The target is a DUF2621 family protein from an Omnitrophica bacterium, or possibly one domain of it. Its site is mostly helical, with hydrophobic side chains lying among polar groups and two glutamates.

Target sequence: MDVKWDQKTKEHFDQIITNLPQFHRSIAEQLVKESAESLARERNSQSVQENDLVIAFFNEVPPAFKDMMKRLFNQQGIDYTKYVKE

Starting minibinder, 92 residues: NKSKKEREEEKKIAKEVFRWYLKALDRLEKKILKNKNDETKIKAYKAQLKAIENDYESYEKKIEEFENDPELKDLVKKFKKKAKKLKKLLKQ

Co-folded model of the target and the binder:
Amino acid sequence: MDVKWDQKTKEHFDQIITNLPQFHRSIAEQLVKESAESLARERNSQSVQENDLVIAFFNEVPPAFKDMMKRLFNQQGIDYTKYVKE
Amino acid sequence: NKSKKEREEEKKIAKEVFRWYLKALDRLEKKILKNKNDETKIKAYKAQLKAIENDYESYEKKIEEFENDPELKDLVKKFKKKAKKLKKLLKQ
């Protein structure tokens, strides 16, 4: 896998994963990382950026956890509404 | 202390979680089959499977009160069957 992670974005990812309940961490980490890296590759980017991370989380996380994800993004100072339309 | 509505919502959430676990195992299976001859990747996939199983074990205890729900029972059975299949694939 050749796609790098923007340093700030990687820190946000790691912090969000750490704040998840233990029984979701490994699954979220594996699926979101894969999705974020795929999104970055699709847009021909050198690296995973904040937009890739936000979109990947909302695509991968089950509906029941979306409110928790919104809270975690806000805690990180990420305005997720810039990237997710609904 | 939980209401009937709260218990039904927790049961719905549990089913979503197990569908998520199965999705993760399906994706891991695809990676294993694609990279069967890459020893470094296979070692990483073994670690990934173990981590998913640890998540499952932690969650299974939280949902024991719903073990008689037919759909949840089926999802748990599917998870165990798929995990066993992946363990066999990873030993080849």
């Amino acid at each position: 896998m050749d796609v790098k992670w923007d340093q700030k974005t990687k820190e946000h990812f790691d912090q969000i994963i750490t704040n998840l309940p233990q029984f979701h961490r490994s699954i979220a980490e594996q699926l979101v990382k894969e999705s974020a890296e795929s999104l970055a590759r699709e847009r021909n980017s050198q690296s995973v950026q904040e937009n890739d991370l936000v979109i990947a989380f909302f695509n991968e996380v089950p509906p029941a956890f979306k409110d928790m994800m919104k809270r975690l993004f806000n805690q990180q100072g990420i305005d997720y509404t810039k990237y997710v339309k609904e | 202390n939980k209401s009937k509505k709260e218990r039904e919502e927790e049961k719905k959430i549990a089913k979503e979680v197990f569908r998520w676990y199965l999705k993760a195992l399906d994706r891991l299976e695809k990676k294993i089959l694609k990279n069967k001859n890459d020893e470094t990747k296979i070692k990483a996939y073994k670690a990934q499977l173990k981590a998913i199983e640890n998540d499952y074990e932690s969650y299974e205890k939280k949902i024991e009160e719903f073990e008689n729900d037919p759909e949840l029972k089926d999802l748990v059975k599917k998870f165990k069957k798929k995990a066993k299949k992946l363990k066999k694939l990873l030993k080849q």

The binder's first helix lies across the target's Ile27, Leu31, Pro62 and Phe65, while its second meets Phe23, Ser26 and Gln30. All structures here, and all gains, losses and neutral effects, are computed rather than measured. Each candidate is made from the best design so far, the baseline, and compared with it.

The first candidate changes glutamate 16 to glutamine, at a first-helix position that hydrogen bonds to the backbone of target Ala64. The prediction places it about level with the baseline. Glutamine keeps the bond, suggesting that the charge is dispensable.

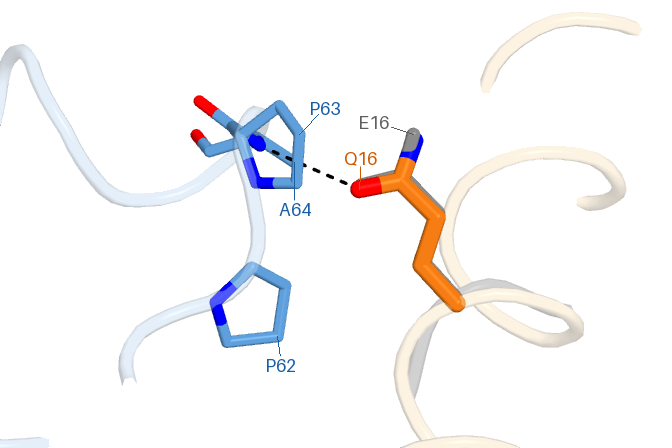
Glutamate 16 (old side chain, gray) to glutamine (new, orange), with target Pro62, Pro63 and Ala64 in blue. Only one of the repeated predictions is pictured each time, with dashes for its possible hydrogen bonds; the description keeps to bonds found in a majority of the models.

Next come glutamate 16 to histidine, tryptophan 20 to phenylalanine and aspartate 55 to arginine. The tryptophan spans target His24, Ile27, Ala28, Leu31 and Pro62 and bonds to the Glu60 backbone; the aspartate bonds to target Ser26 and the Ile27 backbone. Together they sharply lower predicted affinity. No reliable pose emerges, so the blame cannot be divided.

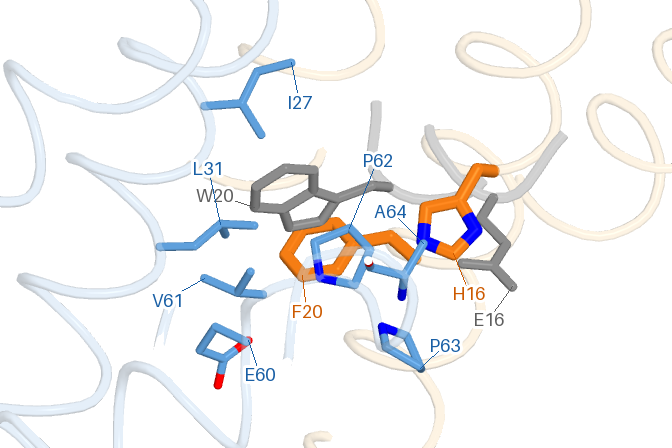
Tryptophan 20 to phenylalanine and glutamate 16 to histidine, near target Ile27, Glu60 and Ala64.

Glutamine 48 to tyrosine alters a second-helix residue resting on target Gln30. According to the model, it likely diminishes binding. The pose is uncertain, leaving the cause unknown.

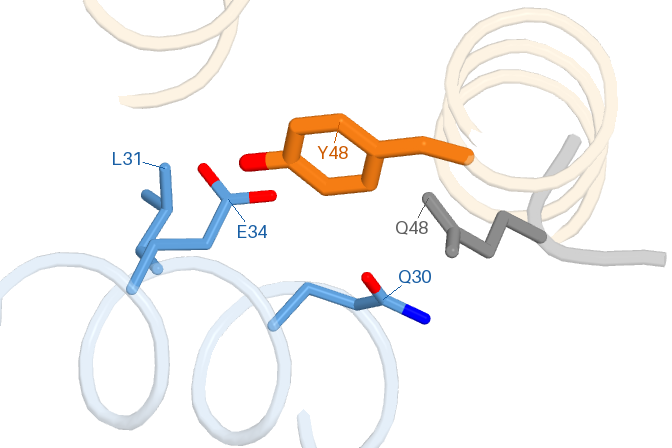
Glutamine 48 to tyrosine, near target Gln30, Leu31 and Glu34.

Glutamate 16 to asparagine, lysine 23 to arginine and alanine 24 to threonine alter residues that respectively bond to target Ala64, pair with Glu60, and touch Ile27 and Leu31. They would seem to leave predicted affinity far lower. No dependable pose shows why.

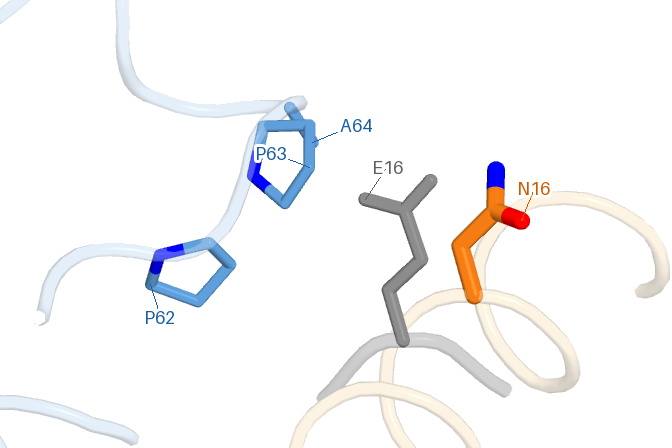
Glutamate 16 to asparagine, beside target Pro62 to Ala64.

Serine 58 to leucine replaces a second-helix residue that only grazes target Gln22 and Phe23. Following this substitution, the modelled complex is more stable, and the candidate becomes the baseline. Leucine lies against Gln22, probably burying surface that the short serine cannot reach.

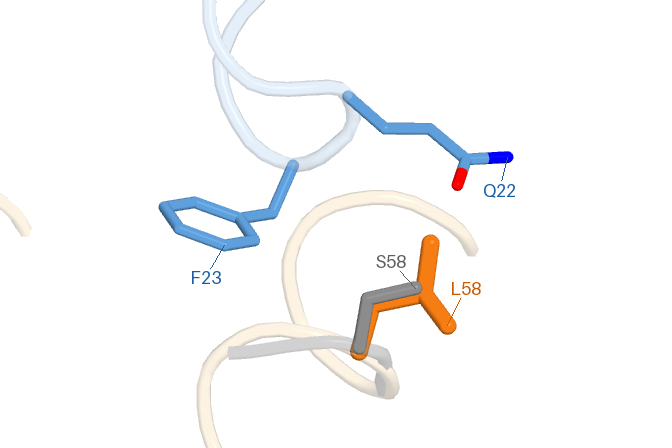
Serine 58 to leucine, beside target Gln22 and Phe23.

Alanine 51 to lysine, aspartate 55 to glutamate and lysine 73 to alanine come together. The alanine skims target Ser26 and Gln30, the aspartate meets Phe23, Ser26 and Ile27, and the third-helix lysine has no lasting partner. The calculation ranks the candidate above the baseline, and all three are kept. Glu55 retains the Phe23 contact and the bonds to Ser26's side chain and backbone, but loses the Ile27 bond. Binder Trp20, Lys23 and Ala24 gain contacts with target Val61, Leu31 and Gln30 respectively, while the second helix gives up some with Gln30. The binder may settle differently, though no single substitution can be credited.

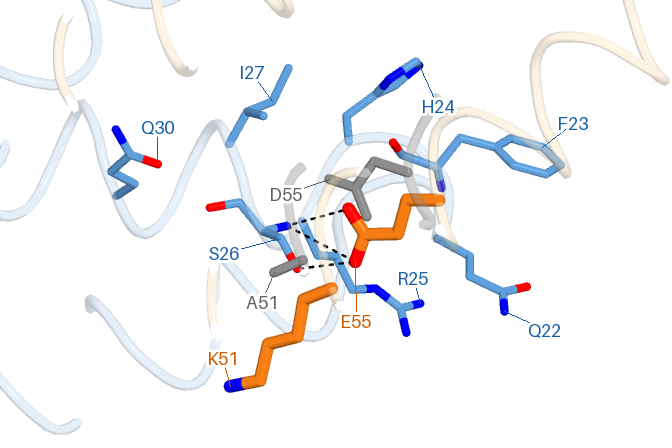
Aspartate 55 to glutamate and alanine 51 to lysine, near target Phe23, Ser26 and Gln30.

Phenylalanine 18 to methionine affects a first-helix residue with no persistent target contact. It raises predicted affinity and is carried forward. Methionine makes no such contact either, and binder Trp20 loses target Leu31, so the contacts do not explain the gain.

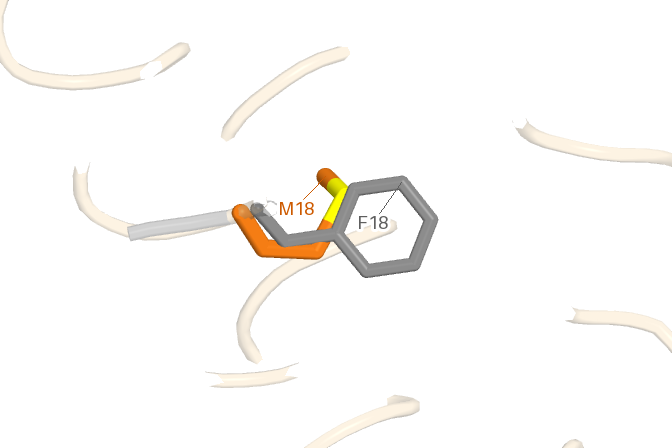
Phenylalanine 18 to methionine, with no target residue near enough to draw.

Tryptophan 20 to methionine replaces the ring now covering target His24, Ile27, Ala28, Val61 and Pro62. The model indicates that this likely weakens binding greatly. Methionine keeps some packing and reaches Leu31, but loses His24, Val61 and the Glu60 backbone bond. A flexible thioether probably cannot replace the indole's broad face and hydrogen bond donor.

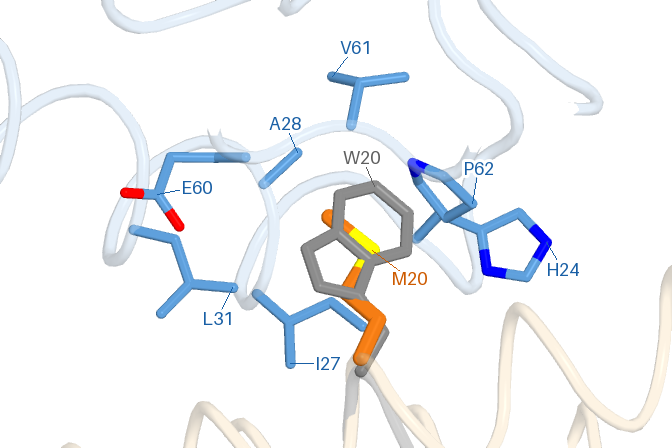
Tryptophan 20 to methionine, among target His24, Ile27, Glu60 and Pro62.

Glutamine 48 to tyrosine returns on a baseline where the glutamine bonds to target Gln30 and the Ser26 backbone. It appears to leave computed affinity about where it was, and is not adopted. The ring leans on both residues, perhaps offsetting the lost bonds. Its earlier cost suggests that the effect depends on the surrounding design.

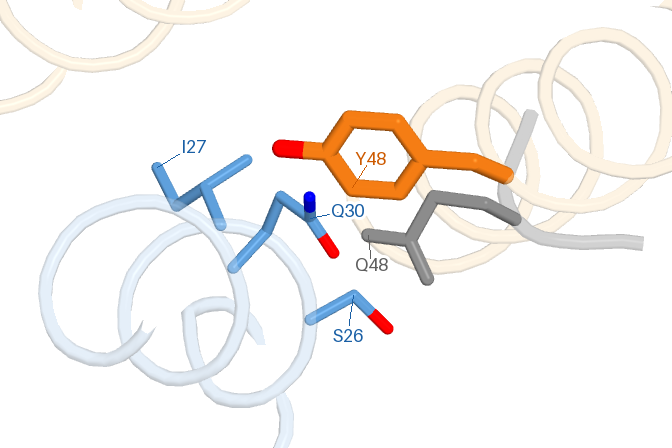
Glutamine 48 to tyrosine, near target Ser26, Ile27 and Gln30.

Tyrosine 59 to tryptophan enlarges a second-helix ring lying on target Phe23 and His24. After this substitution, the predicted complex is less stable. Tryptophan touches the same residues, so the contacts offer no clear reason.

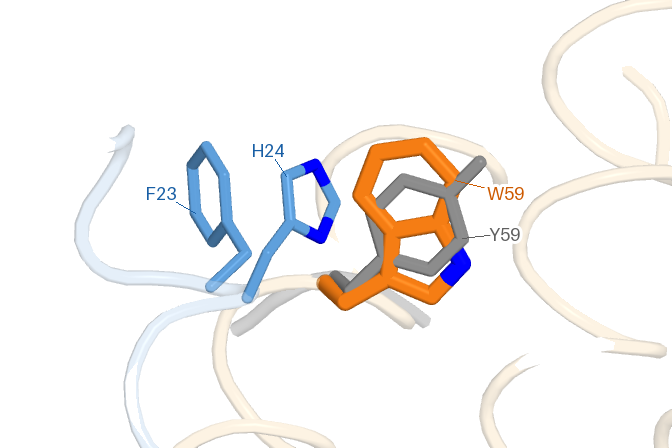
Tyrosine 59 to tryptophan, against target Phe23 and His24.

Isoleucine 13 to glutamate, at a contact with target Ala64, joins tryptophan 20 to methionine and glutamine 48 to tyrosine. The prediction puts this candidate below the baseline. Glu13 touches target Ala64 and Phe65, but Met20 and Tyr48 lack their predecessors' hydrogen bonds. Losing the indole plausibly contributes, since it is costly alone.

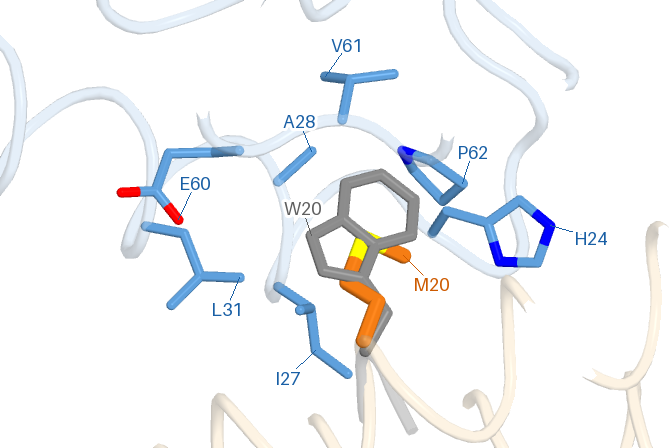
Tryptophan 20 to methionine, near target His24, Ile27, Leu31 and Pro62.

Glutamate 16 to glutamine, at the bond to target Ala64, is combined with leucine 25 to glutamate and glutamate 39 to proline, both outside the steady interface. The set greatly lowers expected affinity. Gln16 keeps its bond and was neutral alone earlier, so the new charge or the second-helix proline may be disturbing the binder's own fold.

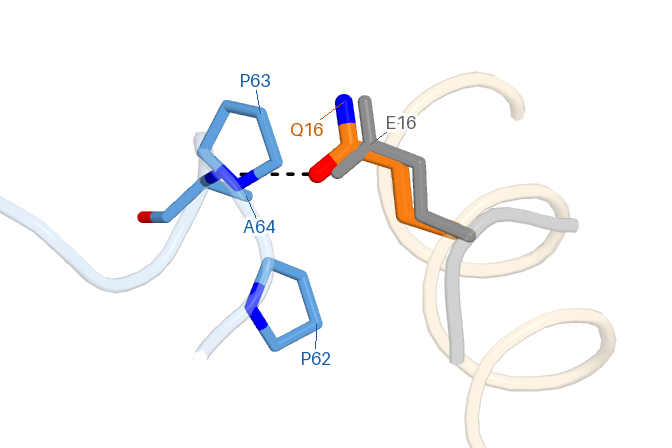
Glutamate 16 to glutamine, beside target Pro62, Pro63 and Ala64.

Another candidate changes valine 17 to aspartate, tyrosine 21 to valine and leucine 58 to methionine. On the target, the valine touches His24 and Phe65, the tyrosine meets Ile27 and bonds to the Phe23 backbone, and the leucine covers Gln22 and Phe23. By the model's account, binding likely falls steeply. Asp17 bonds to His24 but leaves Phe65, Val21 lacks the backbone bond, and Met58 keeps only Gln22. Any of these losses could matter.

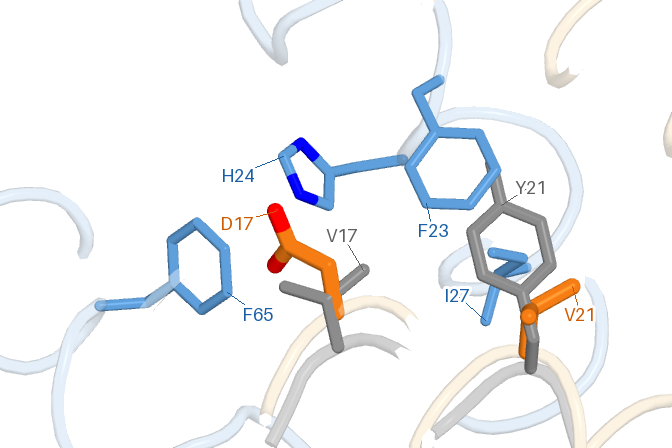
Valine 17 to aspartate and tyrosine 21 to valine, near target Phe23, His24, Ile27 and Phe65.

Glutamate 55 to tyrosine exchanges the side chain that touches target Phe23 and bonds to Ser26. It seems to leave modelled affinity much lower. Tyrosine merely rests on Ser26, which suggests that this spot needs a carboxylate to accept hydrogen bonds from the hydroxyl and backbone.

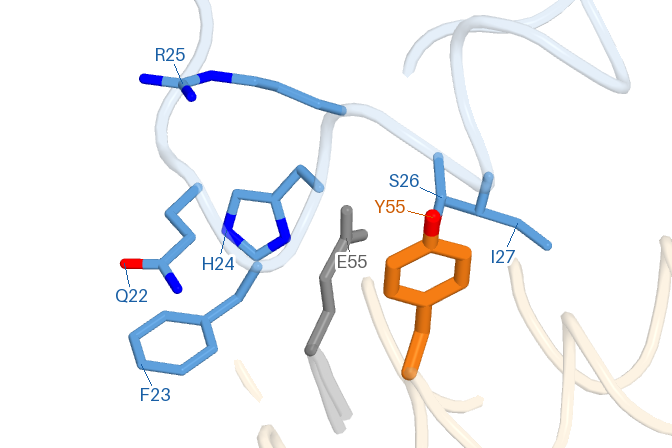
Glutamate 55 to tyrosine, beside target Phe23 and Ser26.

Glutamate 16 to tyrosine, glutamate 55 to methionine and tyrosine 59 to phenylalanine alter the partners of target Ala64, Ser26, Phe23 and His24. Following them, the computed complex is far less stable. No trustworthy pose results, though the missing carboxylate at 55 is a reasonable suspect.

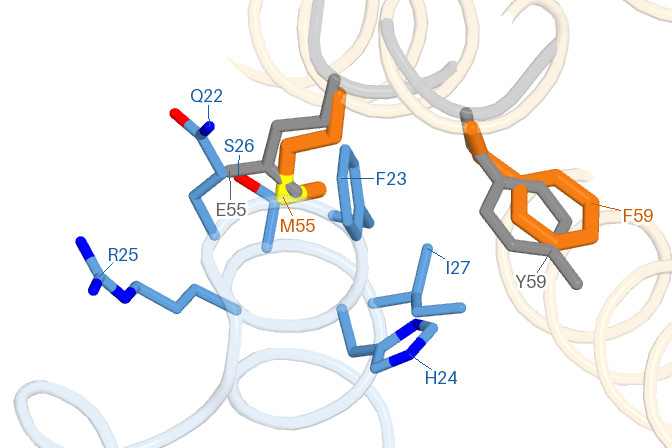
Glutamate 55 to methionine and tyrosine 59 to phenylalanine, laid onto the earlier pose near target Phe23, His24 and Ser26.

Alanine 24 to serine, lysine 51 to glycine and glutamate 55 to lysine follow. The alanine meets target Ile27, Leu31 and Gln30, while the lysine brushes Ser26 and the glutamate bonds to it. The calculation places the candidate far below the baseline. The binder adopts a different pose, with Ser24 and Gly51 disengaged and Lys55 touching target Leu31 and pairing with Glu60. Charge reversal may help dislodge the original arrangement.

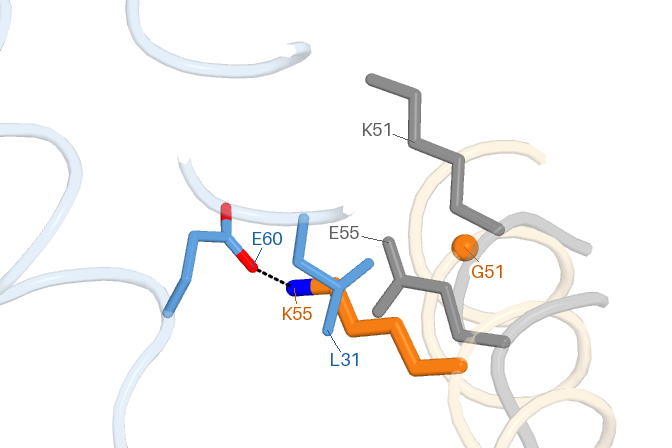
Glutamate 55 to lysine and lysine 51 to glycine, with the old binder laid onto the new pose near target Leu31 and Glu60.

Isoleucine 13 to arginine, glutamate 16 to phenylalanine and tryptophan 20 to phenylalanine change both partners of target Ala64 and the ring between Ile27 and Pro62. They markedly lower predicted affinity. The pose is unresolved, but the result fits the other candidates lacking Trp20.

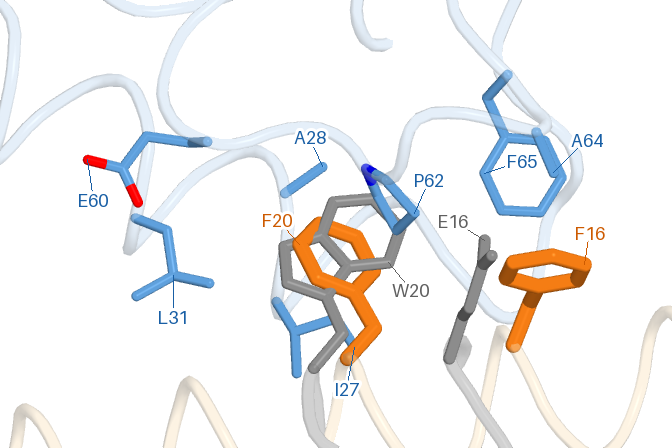
Tryptophan 20 and glutamate 16, each to phenylalanine, near target Ile27, Pro62 and Ala64.

Valine 17 to glutamate alters a contact with target His24 and Phe65. The model suggests little or no effect on binding, and valine stays. Glutamate keeps both contacts and bonds to His24, perhaps repaying the cost of partly burying a charge. Its extra length may explain why it reaches Phe65 when aspartate does not.

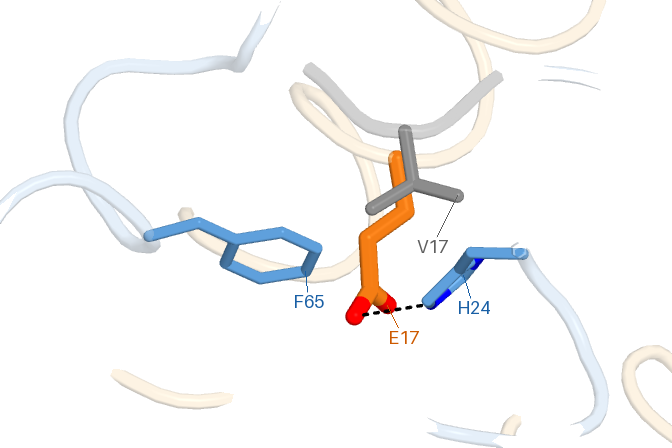
Valine 17 to glutamate, beside target His24 and Phe65.

The best design carries phenylalanine 18 to methionine, alanine 51 to lysine, aspartate 55 to glutamate, serine 58 to leucine and lysine 73 to alanine. It is predicted to be far better than the start, with a confidently modelled interface.

Final sequence: NKSKKEREEEKKIAKEVMRWYLKALDRLEKKILKNKNDETKIKAYKAQLKKIENEYELYEKKIEEFENDPELADLVKKFKKKAKKLKKLLKQ

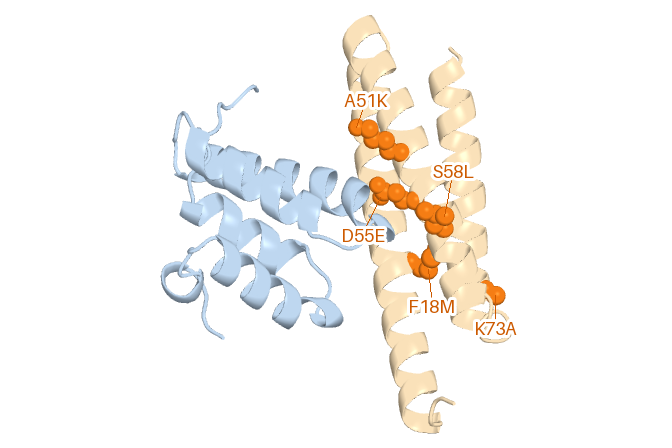
The final complex, with the target pale blue, the binder pale orange and the substituted side chains as orange spheres.

The predictions favor a binder with two anchors: tryptophan at 20, covering the target's surface from Ile27 to Pro62 while bonding to the Glu60 backbone, and a carboxylate at 55, bonding to target Ser26. Around target Gln22 and Phe23 they favor leucine over serine at 58 and tyrosine over tryptophan at 59. The best design also keeps Tyr21, a small Ala24, and basic residues at 23, 27 and 31 facing target Glu60 and Glu34, though none is tested alone. Methionine at 18 is favored for reasons unseen. Glutamine at 16 and glutamate at 17 are tolerated, and tyrosine at 48 depends on context. The predictions argue most clearly against replacing either anchor and, less certainly, against adding proline or a charge to the helices behind the interface.